Scientist: The target is a Pseudomonas helix-turn-helix transcriptional regulator: MVSIQNNKKGNKRSQKNLHLSERTLKAIVDYIESEISLAISVSEMAEIATQSRFYFARTFRASTGRSPQSYVLDSRLRRAEFLLSETDISLSKIANDSGFNSHSYFTTTFKKRIGITPGQYRDLHR

The starting design is an 86-residue minibinder: SLSEVARGLRYMARNHGIGRAPAEILERVARKVERGEPLTPGERRIVNAMEAILDAISEGRDPERAFDEFFEALIEVLEEEEEEEQ

Structure prediction before any mutation:
Amino acid sequence: MVSIQNNKKGNKRSQKNLHLSERTLKAIVDYIESEISLAISVSEMAEIATQSRFYFARTFRASTGRSPQSYVLDSRLRRAEFLLSETDISLSKIANDSGFNSHSYFTTTFKKRIGITPGQYRDLHR
Amino acid sequence: SLSEVARGLRYMARNHGIGRAPAEILERVARKVERGEPLTPGERRIVNAMEAILDAISEGRDPERAFDEFFEALIEVLEEEEEEEQ
């Protein structure tokens, strides 16, 4: 029986070795969701993964398609979208509850990522 | 300064278990900075982030955000070069 010998570098399984395990990714996502209204640091995410900051940034991007910073921002914006569409609470309180430091930063960032202001978004989804 | 930026880049390349390919990128960028050679947009982003790290440190500010940008810029250059090799 002839075994298929290939020229692959057996020690370098780059794509599989670069991904976070499902358990680790869930722990990081749970951390982000539990802390969404507070300061979140990439260093703390890396500690959860027991990885250096550089290696964590690589594996997180490989696993999610986004940098850690972008993932957190997108998570905050998803929280804000939900609150805008499902509640009547003020834009200022939504910014705070979604982890933004100021109403003006929230409005600018939301518009940059979503394409319209939070007020416009709320109007469209009522 | 540019000489401080080049030293910072070499320090990161040599001291943090960053891997051979990322370290070679940083050494190359450090040489380009020292020689005044043109930088690609990705290399410029790396240099700008190192300047921000050094500025934050010299001003007594927390450099965490600048470090995050530095590693993201480095990863983008690394991924771009890995794709070109294919």

Where do they meet?

Colleague: Mostly along the binder's fourth helix. Binder Ile18, Pro22, Phe71, Leu74 and Ile75 gather around target Phe54, while acidic side chains pair with target Arg53, Arg58 and Arg61. These structures and all effects on binding are computed, with no experimental test.

Scientist: Should I expect Glu64→Arg with Glu69→Phe in the binder to boost binding?

Colleague: No, expect a decline. Glu64 makes a backbone hydrogen bond with target Arg53, and Glu69 grazes target Gln69. The variant has no reliable pose. The new arginine may repel Arg53, though either substitution could be responsible.

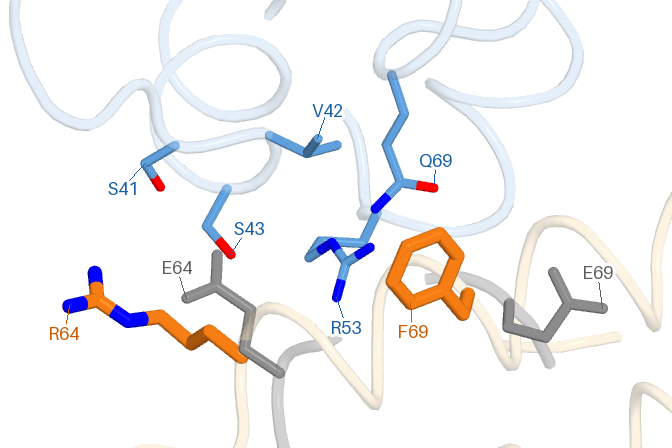
Glu64→Arg and Glu69→Phe near target Arg53 and Gln69, with old side chains gray, new ones orange and target residues blue. These views use one predicted model apiece and draw its polar contacts as dashes; the description keeps to bonds found in a majority of the models.

Scientist: Does Pro22→Phe make a better or a worse binder?

Colleague: A worse one, by prediction. Pro22, in helix 2, rests against target Phe54. With phenylalanine the binder's placement becomes uncertain, perhaps because the larger ring crowds that cluster.

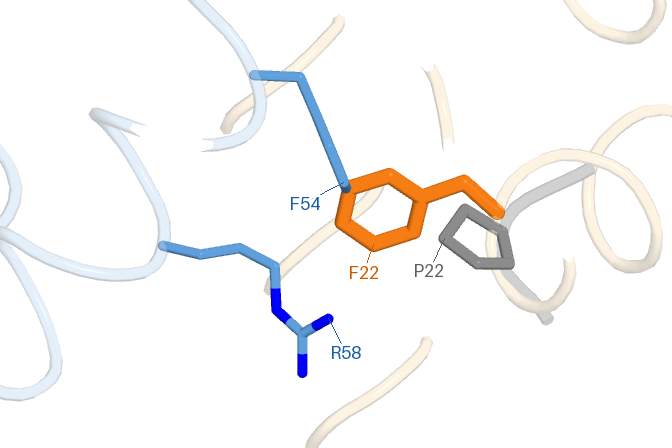
Pro22→Phe laid onto the earlier pose, near target Phe54 and Arg58.

Scientist: What do Gly17→Pro and Ala66→Leu do to binding strength?

Colleague: Predicted strength increases, making this the current lead. Neither original residue has a steady target contact. Pro17 now brushes target Ser52, while Leu66 in helix 4 still has no partner there. Proline may stiffen its loop and leucine may support the fold, but their effects aren't separated.

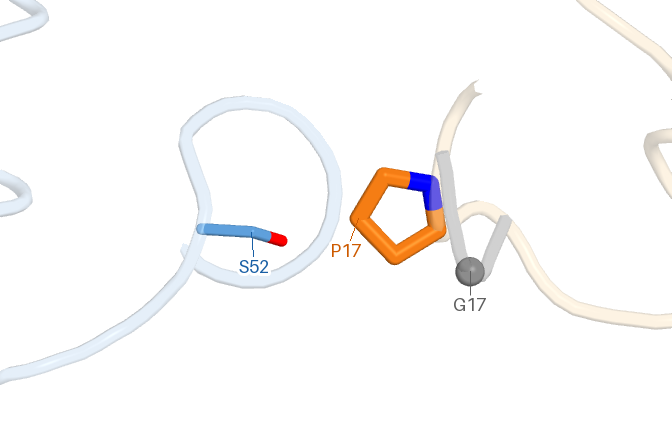
Gly17→Pro beside target Ser52.

Scientist: How should Ile18→Val with Asp68→Phe rank against the current lead?

Colleague: Far below it in the predictions, with no dependable pose. Loop residue Ile18 touches target Phe54, while Asp68 lies against target Val42 and Gln69 and pairs with Arg53. Shortening the first may loosen the packing just as replacing the second removes a salt bridge.

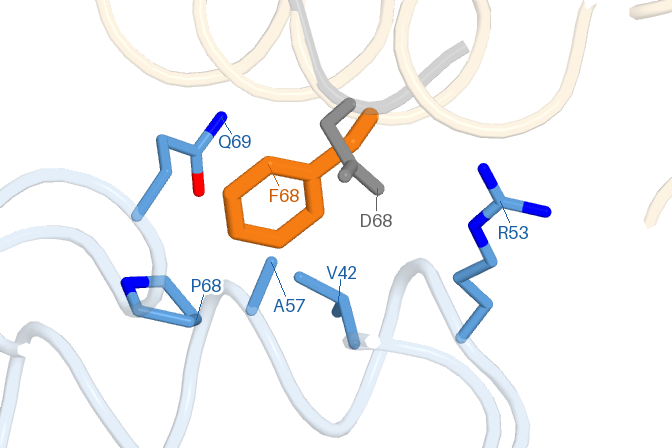
Asp68→Phe laid onto the earlier pose, near target Val42, Arg53 and Gln69.

Scientist: How would you describe the impact of Ile18→Trp with Ile75→Gln?

Colleague: Strongly negative, most likely. Both isoleucines contact target Phe54, and Ile75 also reaches Ala57 and Arg58. No convincing complex emerges. Tryptophan may be too bulky, and glutamine puts a polar amide where hydrocarbon seems to fit.

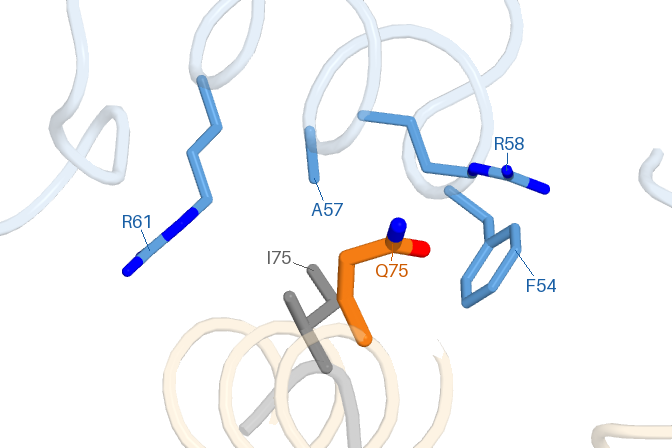
Ile75→Gln among target Phe54, Ala57, Arg58 and Arg61.

Scientist: Should I expect a boost from Leu74→Met with Leu78→Glu?

Colleague: No, expect a steep decline. Leu74 sits against target Phe54 and Leu78 against target Arg58, and the variant cannot be placed reliably. Glutamate might seem a natural partner for arginine, but arginine also offers a hydrocarbon stem, which leucine may suit better here. Flexible methionine could cost something too.

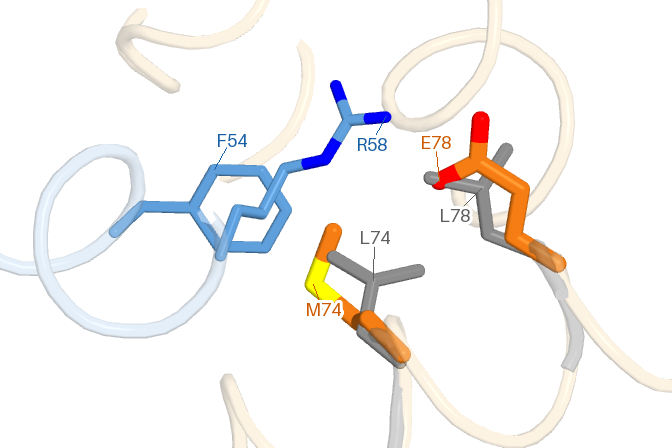
Leu74→Met and Leu78→Glu laid onto the earlier pose, near target Phe54 and Arg58.

Scientist: Is the binder better or worse with His16→Glu and Glu76→Asp?

Colleague: Better, as modeled, and both carry forward. Glu76 only skims target Arg61, whereas Asp76 forms a salt bridge with it, and binder Ile75 gains contact with it too. The shorter acid may position that arginine better. Loop position 16 has no steady target contact before or after this step.

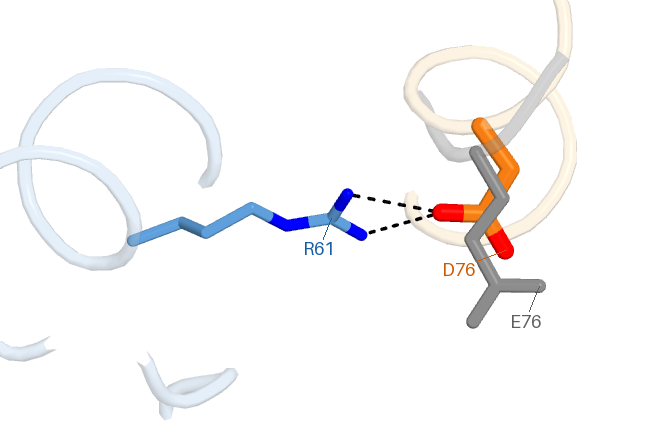
Glu76→Asp beside target Arg61.

Scientist: Identify the impact of Asp68→Glu with Ile75→Val.

Colleague: Computed binding strength falls sharply. Asp68 touches target Val42 and bridges to Arg53, while Ile75 spans target Phe54, Ala57, Arg58 and Arg61. Both substitutions are conservative, yet the pose becomes uncertain, suggesting that length matters in at least one place.

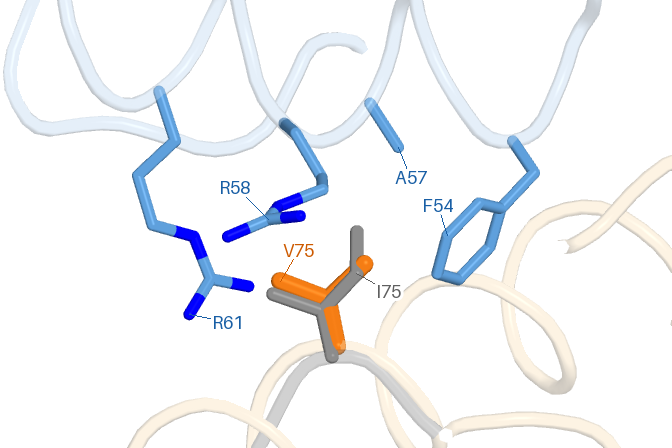
Ile75→Val among target Phe54, Ala57, Arg58 and Arg61.

Scientist: Where does Phe67→Ile rank against the current lead?

Colleague: Above it in predicted binding, so it takes over. The phenylalanine hardly reaches target Arg53, but isoleucine settles against it. A compact, branched side chain apparently fits this part of helix 4 better than the ring.

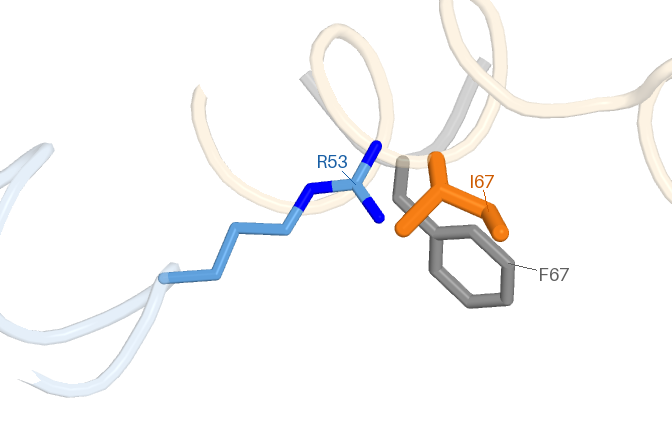
Phe67→Ile beside target Arg53.

Scientist: How would you describe the effect of Ile67→Glu with Glu72→Met?

Colleague: Negligible, most likely, so the current lead stays. Position 67 trades packing for a salt bridge with target Arg53, and position 72 makes the reverse trade at target Arg61. Binder Glu79 gains a bridge to Arg58, but Glu64 loses one to Arg53 and Ile75 loses contact with Arg61. The exchanges may cancel.

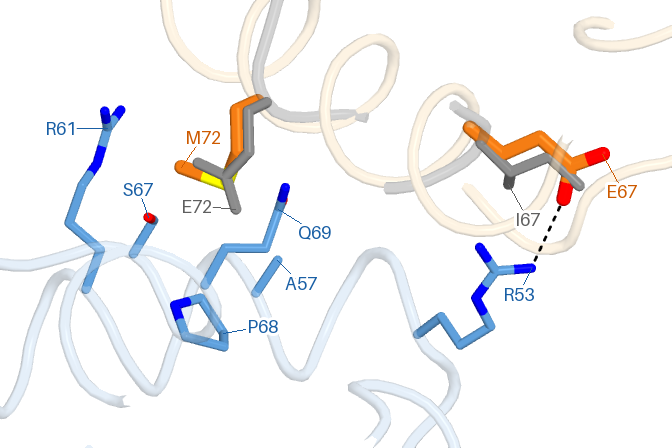
Ile67→Glu and Glu72→Met near target Arg53, Arg61 and Ser67.

Scientist: Should I expect Asp68→Phe with Glu83→Ala to boost binding?

Colleague: Yes, a boost is likely, and both are kept. Phe68 gives up the salt bridge to target Arg53 but lies against it and Val42. Binder Glu16 now pairs with Arg53, Glu64 leaves that arginine to hydrogen-bond with target Ser41 and Ser43, and Ile67 loses its packing there. Position 83 has no steady contact either way.

Asp68→Phe also appears in the unfavorable step with Ile18→Val. Keeping Ile18, or having Glu16 available to take over the salt bridge, could explain the difference.

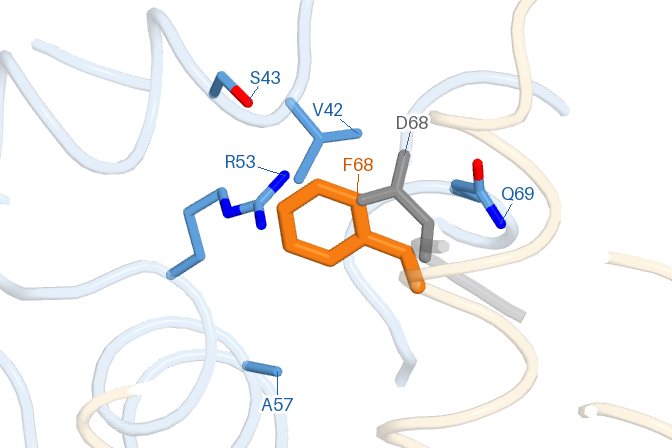
Asp68→Phe near target Val42, Ser43 and Arg53.

Scientist: Do Glu64→Gln and Glu72→Asp make a better or a worse binder?

Colleague: A much worse one, by prediction. Gln64 keeps a hydrogen bond to target Ser43 but loses those to its backbone and to Ser41. Glu72 bridges to target Arg61 and rests on target Ser67, while aspartate only grazes them, probably for lack of reach.

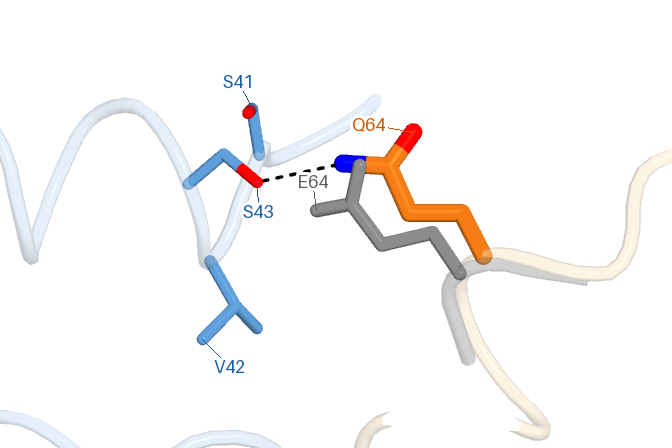
Glu64→Gln beside target Ser41, Val42 and Ser43.

Scientist: What does Glu64→Gln alone do to binding strength?

Colleague: Predicted strength decreases. The same two hydrogen bonds disappear, suggesting that this serine patch prefers a carboxylate, with two accepting oxygens, to an amide. The drop is smaller than with the pair, so Glu72→Asp probably adds its own cost.

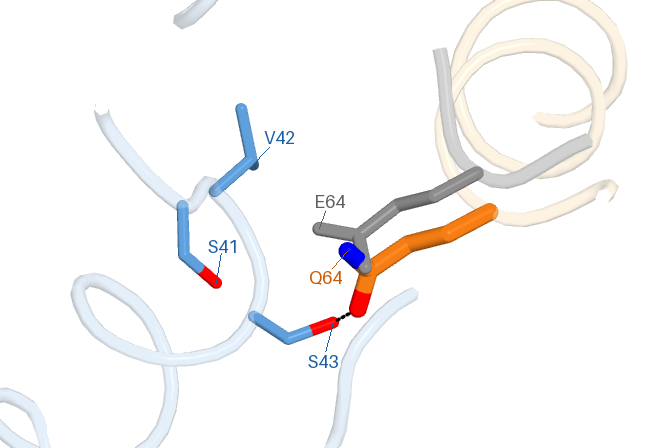
Glu64→Gln alone, beside target Ser41, Val42 and Ser43.

Scientist: How should Asp76→Trp with Leu78→Lys rank?

Colleague: Far below the current lead, as computed, and without a trustworthy pose. Tryptophan cannot replace Asp76's salt bridge to target Arg61, and lysine brings positive charge where Leu78 leans on target Arg58. Either could upset this basic surface.

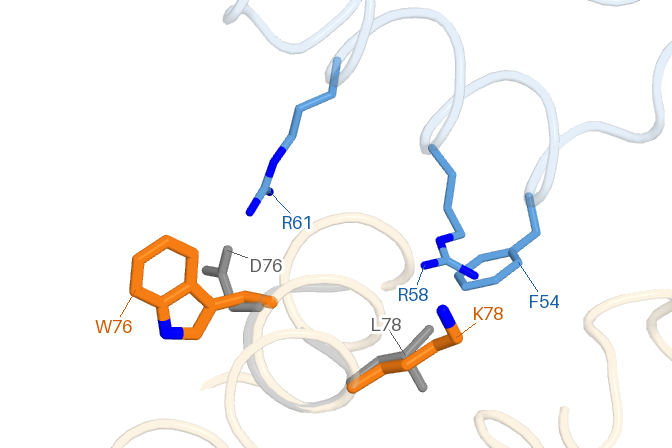
Asp76→Trp and Leu78→Lys laid onto the earlier pose, near target Arg58 and Arg61.

Scientist: How would you describe the impact of Glu64→Leu with Ile67→Tyr?

Colleague: Very negative, most likely. Leucine cannot make Glu64's hydrogen bonds to target Ser41 and Ser43. Position 67 only brushes target Arg53 before and after, so the lost bonds are the likelier cause, though tyrosine may contribute.

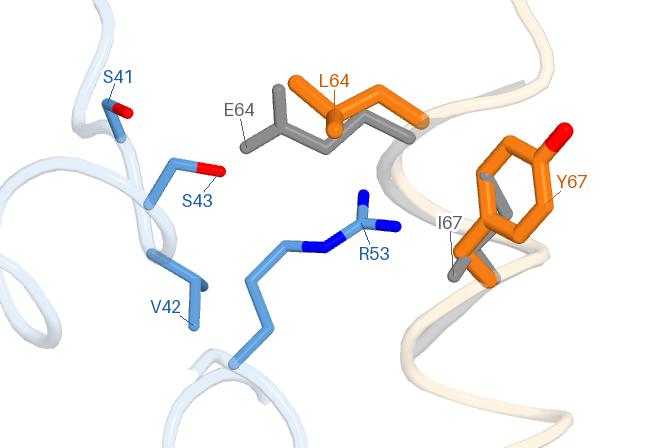
Glu64→Leu and Ile67→Tyr near target Ser41, Ser43 and Arg53.

Scientist: Should I expect a boost from Glu16→Gln with Pro22→Ile?

Colleague: No, expect a large decline. Glutamine lacks the charge that pairs Glu16 with target Arg53, and isoleucine changes the shape facing target Phe54. With no reliable pose, neither explanation can be singled out.

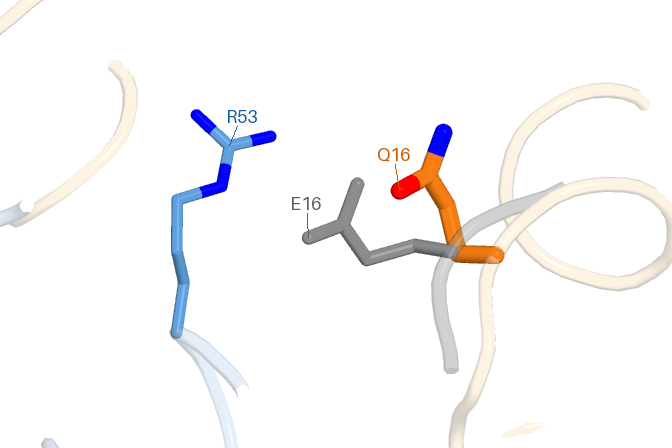
Glu16→Gln laid onto the earlier pose, beside target Arg53.

Scientist: Is the binder better or worse with Glu72→His and Asp76→Glu?

Colleague: Far worse, as modeled. Both original acids bridge to target Arg61. His72 instead lies against target Ala57 and Ser67, and Glu76 scarcely meets Arg61. Binder Phe68 gains contact with Ala57, apparently too little to offset two lost salt bridges.

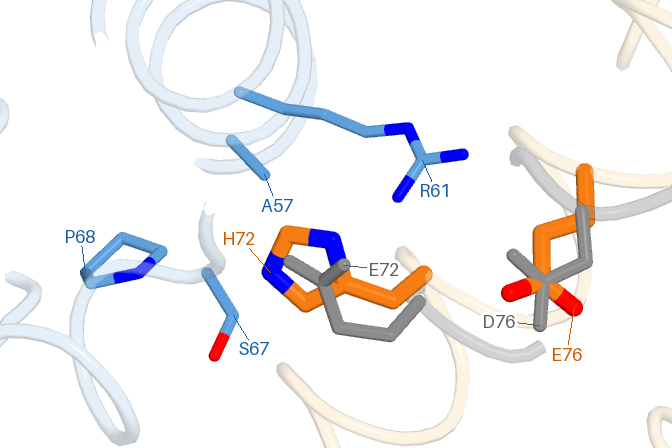
Glu72→His and Asp76→Glu near target Ala57, Arg61 and Ser67.

Scientist: Identify the impact of Phe71→His.

Colleague: Predicted binding strength drops steeply. Histidine still contacts target Arg53 and Phe54, but binder Glu16 loses its bridge to Arg53, and Pro17 loses its packing and backbone hydrogen bond with target Ser52. The larger, nonpolar ring may help hold that loop against the target.

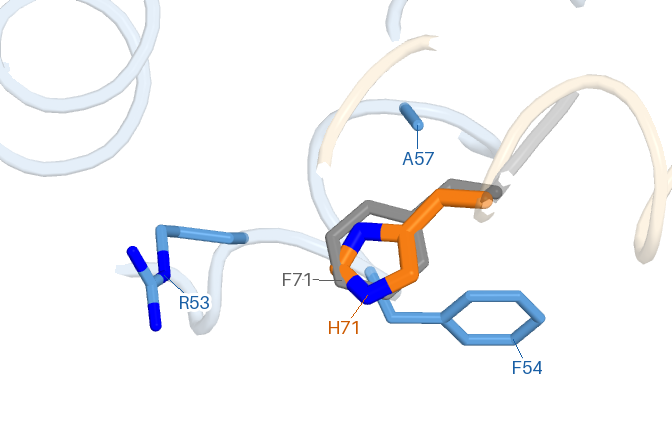
Phe71→His among target Arg53, Phe54 and Ala57.

Scientist: Which design comes out best overall?

Colleague: The one carrying His16→Glu, Gly17→Pro, Ala66→Leu, Phe67→Ile, Asp68→Phe, Glu76→Asp and Glu83→Ala. Its predicted binding is far better than the starting design's, and its interface is modeled with confidence: SLSEVARGLRYMARNEPIGRAPAEILERVARKVERGEPLTPGERRIVNAMEAILDAISEGRDPERLIFEFFEALIDVLEEEEAEEQ

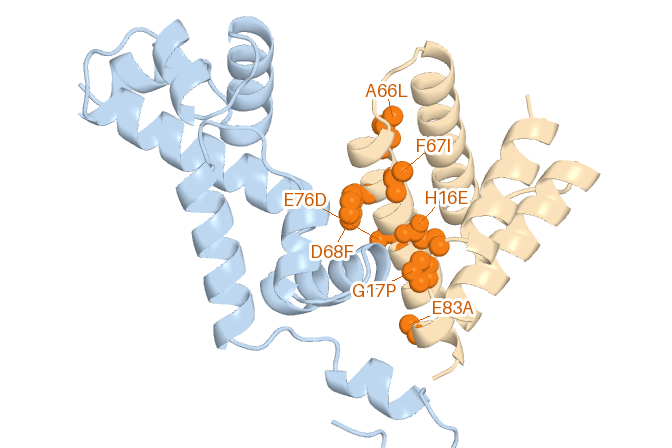
The final complex, with the target pale blue, the binder pale orange and substituted side chains as orange spheres.

Scientist: So what does this target want from a binder?

Colleague: The predictions favor a closely fitted nonpolar center edged with acids. Binder Ile18, Pro22, Phe71, Leu74 and Ile75 surround target Phe54, with Leu78 against target Arg58. Binder Phe68 covers target Val42 and Arg53, in a design where Glu16 supplies that arginine's charge partner, and Pro17 meets target Ser52.

Among the binder's acids, they favor Glu64 for target Ser41 and Ser43, and the longer Glu72 with the shorter Asp76 for target Arg61. Glu79 and Glu82 add bridges to Arg61 and Arg58, though neither is varied.

Single substitutions argue against phenylalanine at binder position 22, glutamine at 64 and histidine at 71. Paired ones suggest, less firmly, avoiding resized side chains at 18 and 75, or either charge at 78. Even on this arginine-rich surface, an acid seems to help only where it reaches a partner without displacing useful packing.